Engineer: How does an antibody grip a mixture of acidic side chains, aromatic rings and exposed backbone? That is the problem at this site on a cysteine-rich CPCC domain-containing protein from Bacteroidota.

Target: MSNKNNKKHACPCCGYYTLNDNVGHTFQLCLVCYWEDDGIQFGDPSYEGGANRVSLIQAKENFKSFGASEREFLQYVRRPLKEEN

Starting antibody Fv: VH: QVQLLESGGKLVKPGGSLRLSCAASGFNLIRNAMIWIRQAPGKGLEWISYISISGSSQIYADSLMGRFTISRDNAKNSLYLQMNSLRTEDTAVYYCARMATSNYDTSDNVNGIDHWGQGTLVTVSS VL: DIVMTQSPLSLPVTPGEPASISCRSSQSLVYNDGDNLLEWYLQKPGQSPQLLIYLGSNRYSGVPDRFSGSGSGTDFTLKISRVEAEDAGVYYCMQSHQYPRTFGGGTKVEIK

This is the structural model for those sequences.
Amino acid sequence: MSNKNNKKHACPCCGYYTLNDNVGHTFQLCLVCYWEDDGIQFGDPSYEGGANRVSLIQAKENFKSFGASEREFLQYVRRPLKEEN
Amino acid sequence: QVQLLESGGKLVKPGGSLRLSCAASGFNLIRNAMIWIRQAPGKGLEWISYISISGSSQIYADSLMGRFTISRDNAKNSLYLQMNSLRTEDTAVYYCARMATSNYDTSDNVNGIDHWGQGTLVTVSS
Amino acid sequence: DIVMTQSPLSLPVTPGEPASISCRSSQSLVYNDGDNLLEWYLQKPGQSPQLLIYLGSNRYSGVPDRFSGSGSGTDFTLKISRVEAEDAGVYYCMQSHQYPRTFGGGTKVEIK
């Protein structure tokens, strides 16, 4: 057990605890859904064409529908780890 | 030990094309979003393009008028800038730069542009 | 686009004296969590830029504590408490609140 696990945060797209620190402008990639933590898109969930082509709103719907923030990432995403729930 | 090394800058005529390369070492490029920034001689810095970690999203400054394309090749640990329809106002030193992230290395959860290359000079002149 | 305005344009400083650089944005840079999405960079003569300050006030790793960033919203200041010869160069602020990112015009610090 490391202090890093106490700092895990939920990905704003998929909700799994995949991000290391203050979510919103960290430029981390969630490996479960392939959402990149772009602060502009986190602060404005309807914003398209940031670090992610789709808005956060659309990415959430995409994840619910087919399991990734965008369809092209289906071949790269993974299931969440036990500690990420 | 993190290094970014740009290459390919040279003298070209207006209307010409040029491809810049940036070789990354000391880290895996796959872990970071990447940026091109330019500086005209004697002038300030201009942010010109961004490519996402996945490589799927690109953002460009409007001043480029769609003439440039950023790309990355993670297998070669390299970033590229394809420049077309070059104009004299594109004369600048072009910097390859790395967006900070805390996800995969021992970085201090930094925001911003934490590493810059040495730059490569592009001169557009008849 | 957010316009970033720096002053002064040029700042001659005697070694050992303080220096203060202003950066003003055309729109608020305050993020939803209260952070200011503003960075400071130094470009020393003949070198590429280097990160000094992020999120308005956080020093990047290895940056001496004589450098401090302050301000909020639209008005930001970089201070050097005791200028040293190696501090000479052009200082740039940059906002990361919107795309495109935009730099200030620069403040040239000269040691004299």

Analyst: Every structure and outcome here is computed, with no experimental confirmation. Antibody residues carry HC or LC (heavy or light chain), numbered sequentially; unmarked residues are the target's. The baseline is the best design so far.

Engineer: Take HC tyrosine 50 to arginine, serine 57 to aspartate and asparagine 109 to isoleucine. The originals hydrogen-bond to Glu36, Gly50 and Asp21, respectively. Is predicted affinity enhanced?

Analyst: No, diminished. The pose shifts, and although HC Arg50 pairs with Glu36, HC Asp57 sits near Asp38, possibly repelling it.

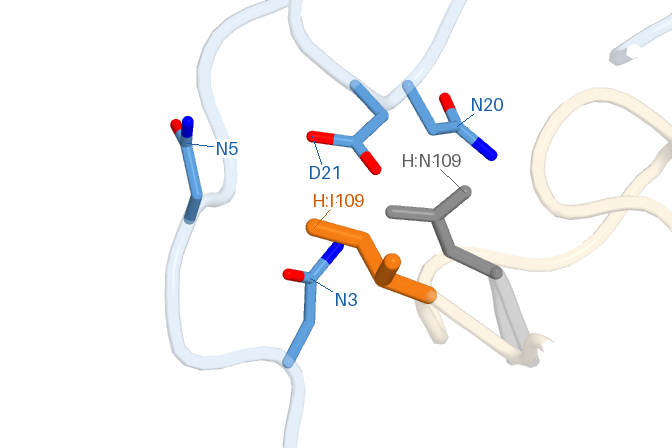
HC asparagine 109 to isoleucine near Asn20 and Asp21, with the old side chain gray, the new orange and the target blue. The close-ups each come from a single predicted structure, whose polar contacts are dashed; a bond that most other predictions lack is treated as absent in the text.

Engineer: HC Ser56 touches Arg53 and Phe73; LC Tyr99 hydrogen-bonds to Asp38. Do HC serine 56 to tryptophan and LC tyrosine 99 to asparagine compromise modelled binding?

Analyst: Yes, severely. The tryptophan adds contact with Glu72, but the asparagine gives up Asp38 and Ile40, perhaps the greater loss.

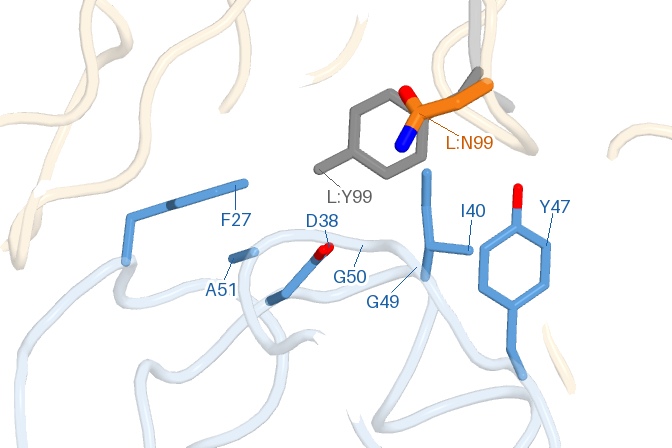
LC tyrosine 99 to asparagine, with Asp38, Ile40 and Tyr47.

Engineer: HC Ser52 rests against Ala51. Tighter or looser predicted binding after HC serine 52 to isoleucine?

Analyst: Much looser. No reliable pose emerges, suggesting too little room for a bigger side chain.

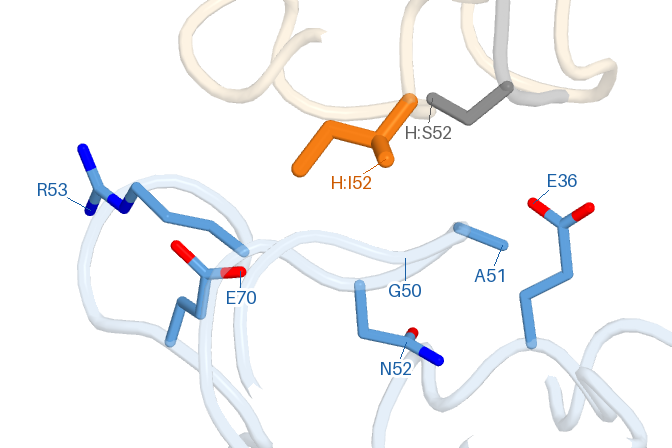
HC serine 52 to isoleucine, with Glu36 and Ala51.

Engineer: HC Tyr50 lies against Phe27 and Ala51; LC Tyr31 and LC Leu55 meet His25. Do HC tyrosine 50 to aspartate, LC tyrosine 31 to arginine and LC leucine 55 to threonine tighten or loosen the modelled complex?

Analyst: They loosen it greatly, and the pose moves. Only the arginine keeps a steady contact, with His25, so lost packing is a plausible cause.

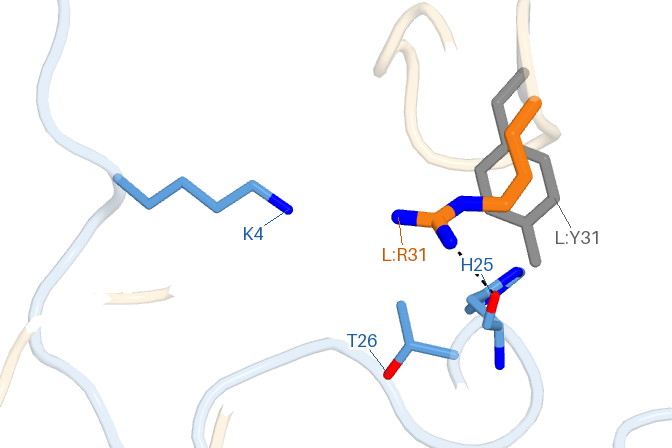
LC tyrosine 31 to arginine, with His25 and Thr26.

Engineer: HC Asn103 touches Gln28; LC Ser96 has no stable partner. Should HC asparagine 103 to aspartate with LC serine 96 to valine bind worse than the baseline?

Analyst: No, it should bind better, and both substitutions carry forward. HC Asp103 hydrogen-bonds to Asn20 through its backbone, HC Tyr104 meets Gln28, and the valine grazes Ile40. The HC CDR3 loop may sit better.

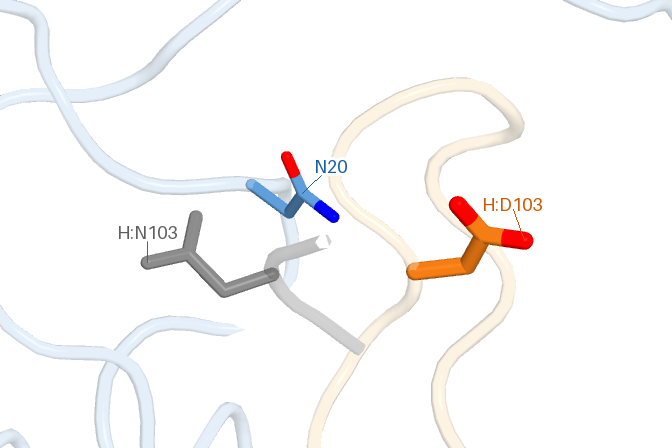
HC asparagine 103 to aspartate, with Asn20.

Engineer: LC Tyr31 contacts His25, Gly39 and Gly43; LC His97 brushes Ile40. Do LC tyrosine 31 to threonine and histidine 97 to phenylalanine enhance predicted affinity?

Analyst: No, it falls sharply, in a different pose. The phenylalanine reaches His25, but threonine seems too short to span the glycines.

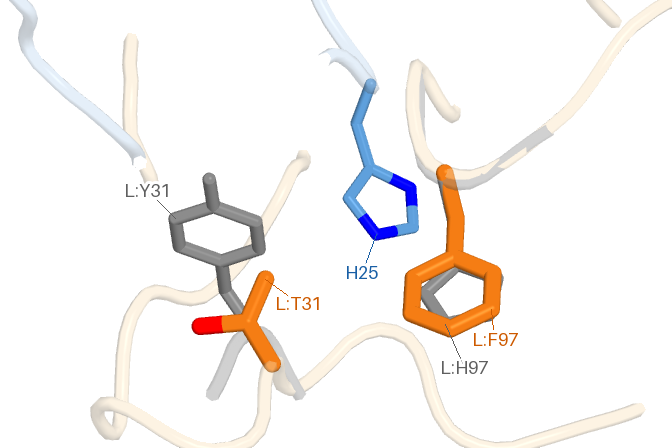
LC tyrosine 31 to threonine and histidine 97 to phenylalanine, with His25.

Engineer: HC Tyr50 now leans on Ala51. Tell me if HC tyrosine 50 to arginine alone compromises modelled binding.

Analyst: Yes, badly, despite a salt bridge to Glu36. The pose shifts, and HC CDR2 loses contacts with Gly50 and Phe73. The tyrosine's shape apparently matters more than charge pairing.

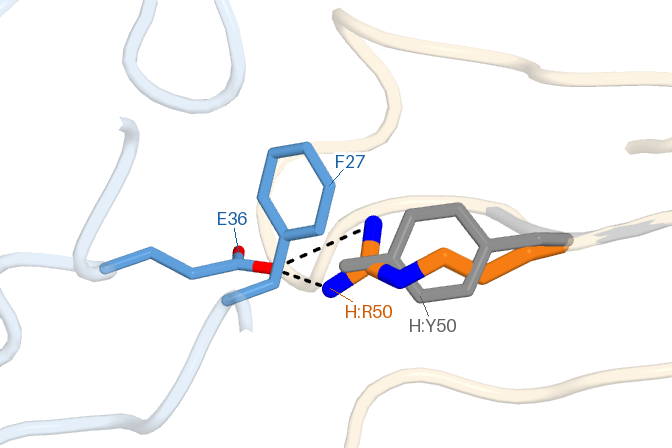
HC tyrosine 50 to arginine, with Phe27 and Glu36.

Engineer: HC Ser57 hydrogen-bonds to Gly50's backbone, and HC Ile59 packs against that glycine. Tighter or looser in the prediction after HC serine 57 to lysine and isoleucine 59 to asparagine?

Analyst: Far looser, with another pose. Lysine touches Gly50 without the hydrogen bond and asparagine loses contact, probably spoiling a close fit.

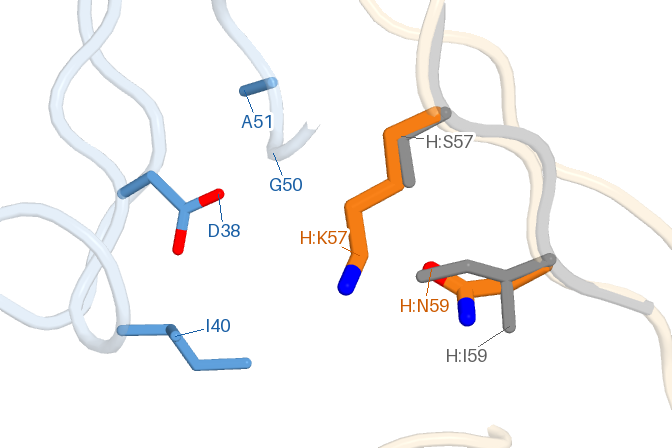
HC serine 57 to lysine and isoleucine 59 to asparagine, with Gly50 and Ala51.

Engineer: HC Ser52 meets Ala51, HC Ile53 covers Leu29 and Glu36, and LC Asn32 skims Gly43. What do HC serine 52 to asparagine, HC isoleucine 53 to tyrosine and LC asparagine 32 to tyrosine do to the modelled complex?

Analyst: They loosen it considerably. New hydrogen bonds reach Ala51 and Phe27, but HC Thr101 and HC Ser102 lose theirs to the Thr26–Phe27 backbone. Added bulk may displace their loop.

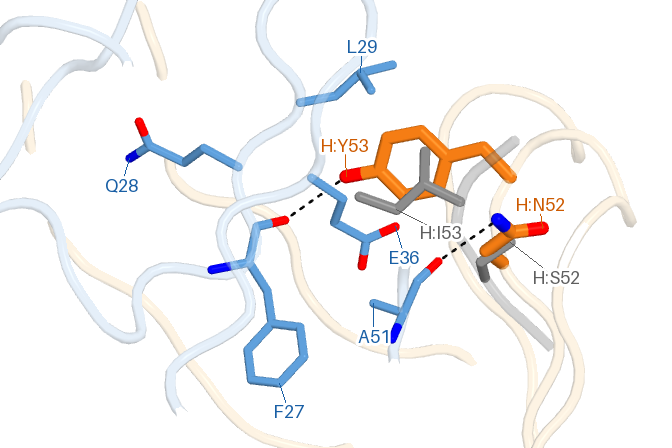
HC serine 52 to asparagine and isoleucine 53 to tyrosine, with Phe27, Glu36 and Ala51.

Engineer: HC Ser52 touches Ala51, HC Ser56 touches Phe73, and LC Tyr31 hydrogen-bonds to Gly39. Should HC serine 52 to arginine, HC serine 56 to tyrosine and LC tyrosine 31 to leucine bind worse?

Analyst: Yes, far worse is expected, with no dependable pose. That fits crowding at HC 52, though any of the three could contribute.

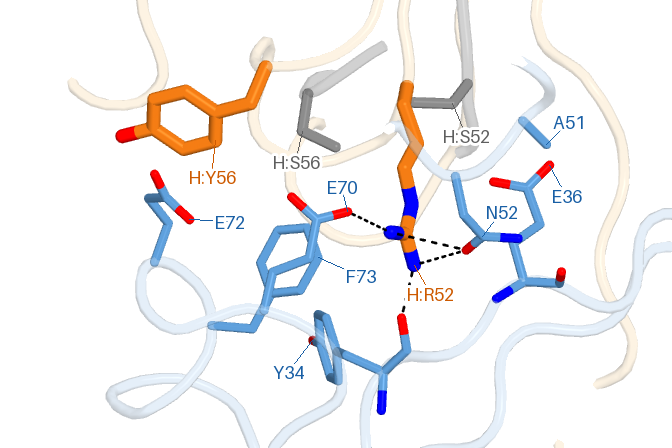
HC serine 52 to arginine and serine 56 to tyrosine, with Ala51 and Phe73.

Engineer: HC Ser102 pairs backbones with Thr26; LC Tyr99 bonds to Asp38. Do HC serine 102 to glutamate and LC tyrosine 99 to methionine enhance predicted affinity?

Analyst: No, it is diminished. In an altered pose they meet Leu31 and Phe27 instead, probably a poor trade for those hydrogen bonds.

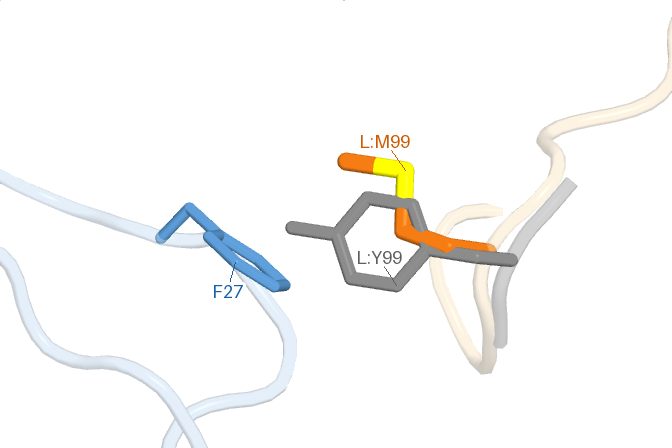
LC tyrosine 99 to methionine, with Phe27.

Engineer: HC Ile53 covers Leu29, HC Thr101 bonds to the Thr26–Phe27 backbone, and LC Gln98 grazes Ile40. Do HC isoleucine 53 to leucine, HC threonine 101 to alanine and LC glutamine 98 to phenylalanine compromise modelled binding?

Analyst: Yes, heavily. Leucine misses Leu29, alanine has no hydroxyl for those bonds, and phenylalanine adds little. Either loss could be responsible.

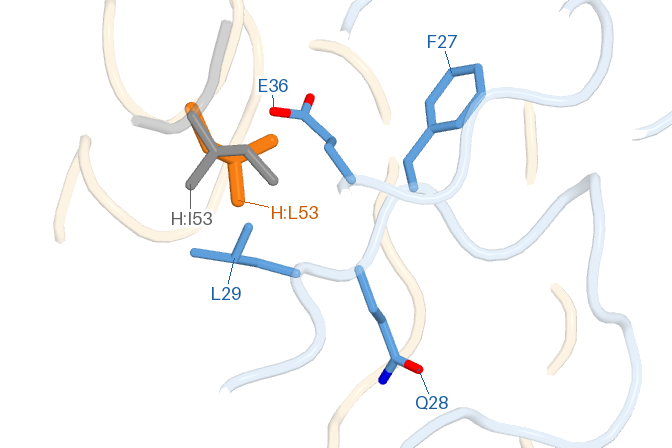
HC isoleucine 53 to leucine, with Leu29 and Glu36.

Engineer: HC Asp108 has no steady partner. Tighter or looser predicted binding after HC aspartate 108 to glutamate?

Analyst: Tighter, so this mutant becomes the baseline. Glutamate only brushes Asn20, but HC Asn109 gains hydrogen bonds to Asn20 and Asp21, and HC Tyr104 trades Gln28 for Lys8. The benefit looks indirect.

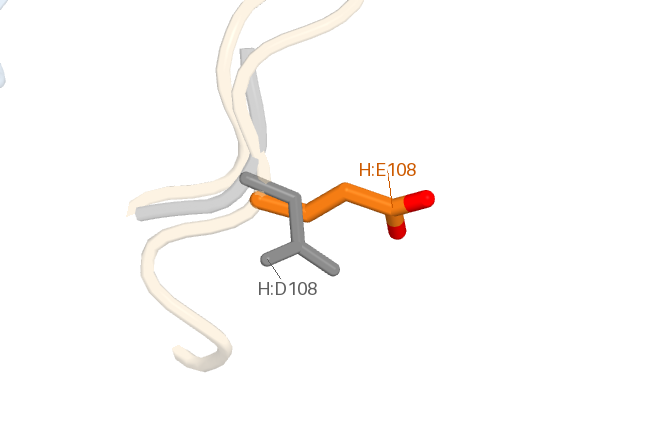
HC aspartate 108 to glutamate, with no target residue close enough to draw.

Engineer: HC Asn109 holds Asn20 and Asp21; LC Tyr31 bonds to the backbone of Gly39 and Gly43. Do HC asparagine 109 to serine and LC tyrosine 31 to phenylalanine tighten or loosen the modelled complex?

Analyst: They loosen it. Serine bonds only to Asp21. The ring keeps its packing and adds Phe42, but lacks the hydroxyl. Missing hydrogen bonds probably explain it.

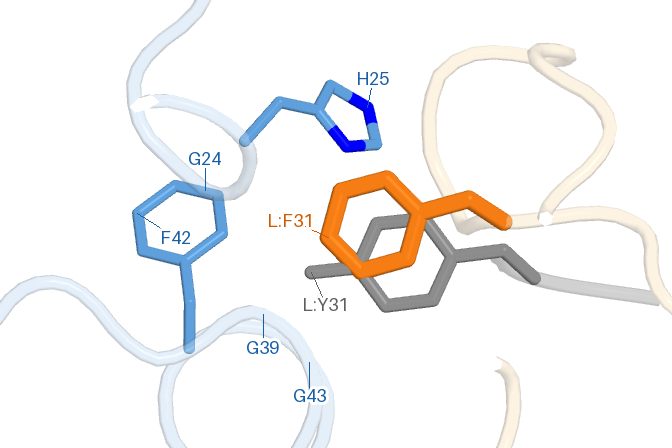
LC tyrosine 31 to phenylalanine, with Gly39, Phe42 and Gly43.

Engineer: HC Ser107 skims Asn20. Should HC serine 107 to asparagine, together with those same two substitutions, bind worse than the baseline?

Analyst: Yes, it should. The new asparagine merely grazes Lys7 and Asn20, apparently not replacing the lost hydrogen bonds.

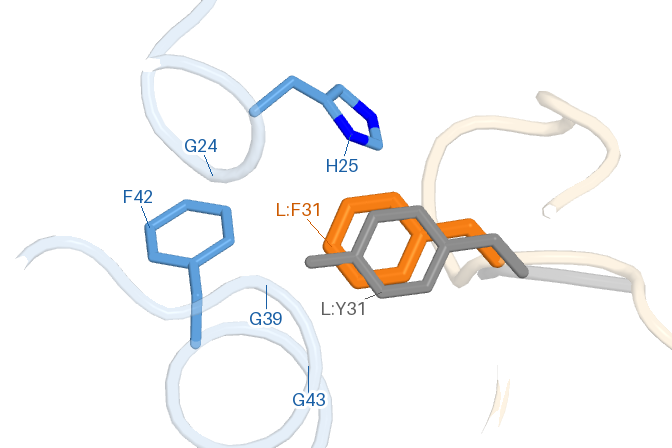
LC tyrosine 31 to phenylalanine in this mutant, with His25, Gly39 and Gly43.

Engineer: HC Ser102 bonds to Asn22, Thr26 and Gln28, HC Asn111 bonds to His25, and LC Arg101 brushes Ile40. Do HC serine 102 to glycine, HC asparagine 111 to threonine and LC arginine 101 to phenylalanine enhance predicted affinity?

Analyst: No, it drops. All three make only glancing contact, and HC Thr101 and HC Asp103 lose hydrogen bonds too, suggesting the loop's polar network unravels.

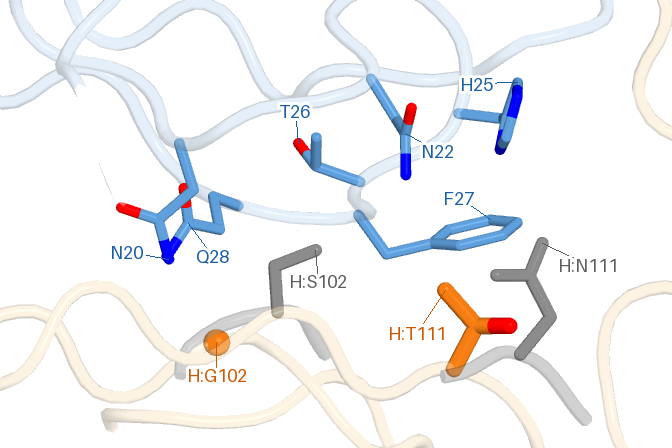
HC serine 102 to glycine and asparagine 111 to threonine, with Asn22, His25 and Thr26.

Engineer: HC Ser54 sits against Tyr34 and Phe73, while LC Arg101 hardly reaches Ile40. Do HC serine 54 to glycine and LC arginine 101 to methionine compromise modelled binding?

Analyst: Yes, greatly. Glycine gives up the aromatic packing and methionine just skims Phe27. The contacts don't fully explain so large a drop.

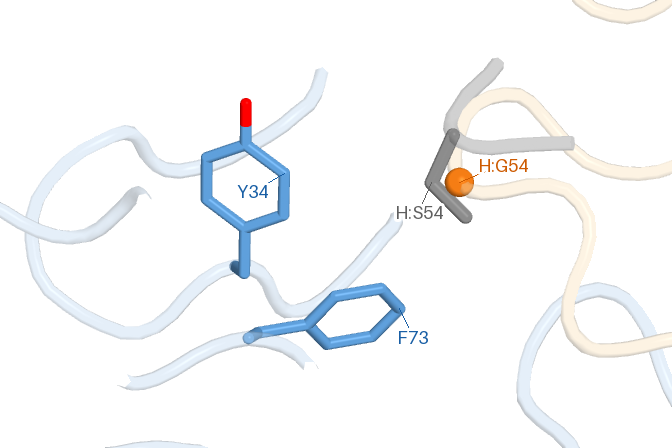
HC serine 54 to glycine, with Tyr34 and Phe73.

Engineer: HC Met99 touches Phe27, HC Ser107 skims Asn20, and LC Asp35 hydrogen-bonds to His25. Tighter or looser in the prediction after HC methionine 99 to glutamine, HC serine 107 to asparagine and LC aspartate 35 to tyrosine?

Analyst: Tighter, and all three are kept. Glutamine retains Phe27, asparagine grazes Asn5, and tyrosine lies against His25. HC Tyr50 regains Phe27, though LC Tyr31 loses its Gly39 bond. Packing may improve overall, but no single substitution can be credited.

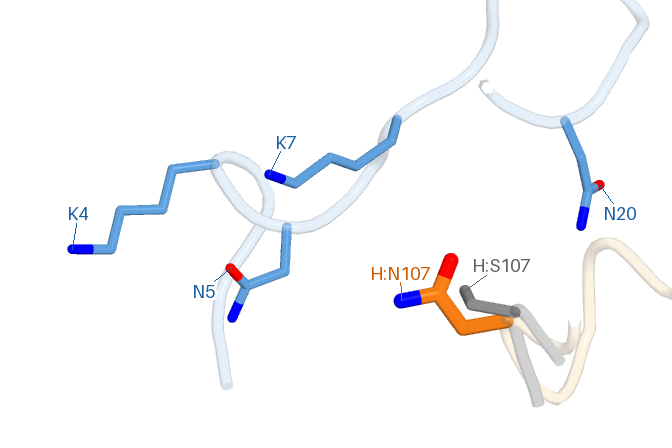
HC serine 107 to asparagine, with Asn5 and Asn20.

Engineer: Which design is best overall?

Analyst: That mutant, combining all six retained substitutions. It has a confidently modelled interface and is predicted to bind far better than the start: VH: QVQLLESGGKLVKPGGSLRLSCAASGFNLIRNAMIWIRQAPGKGLEWISYISISGSSQIYADSLMGRFTISRDNAKNSLYLQMNSLRTEDTAVYYCARQATSDYDTNENVNGIDHWGQGTLVTVSS VL: DIVMTQSPLSLPVTPGEPASISCRSSQSLVYNDGYNLLEWYLQKPGQSPQLLIYLGSNRYSGVPDRFSGSGSGTDFTLKISRVEAEDAGVYYCMQVHQYPRTFGGGTKVEIK

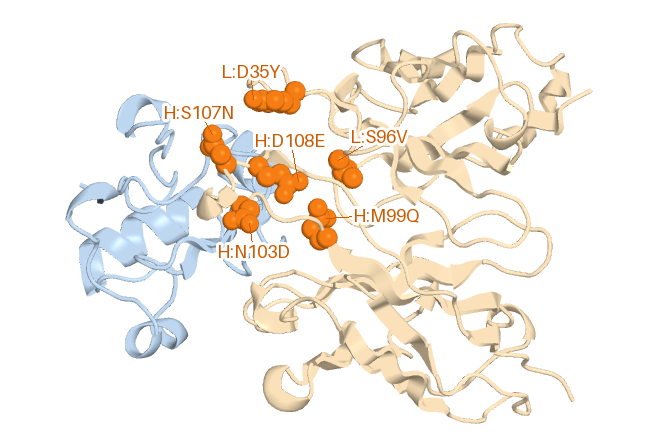
The final complex, target pale blue and antibody pale orange, with changed side chains as orange spheres.

Engineer: What does this target want from a binder?

Analyst: The predictions favor a close-fitting HC CDR2: tyrosine at 50 against Phe27 and Ala51, isoleucine at 53 and 59, and small serines at 52, 54, 56 and 57. In HC CDR3 they favor polar Thr101, Ser102, Asn109 and Asn111, hydrogen-bonding along the target from Asn20 to Gln28. On the LC, they favor tyrosines at 31 and 99, beside Gly43 and Asp38.

Gains come from positions with few contacts. The clearest single-substitution evidence supports glutamate at HC 108 and warns against bulk at HC 52 and arginine at HC 50. The combined mutants also argue against stripping hydrogen-bonding groups from the central contacts.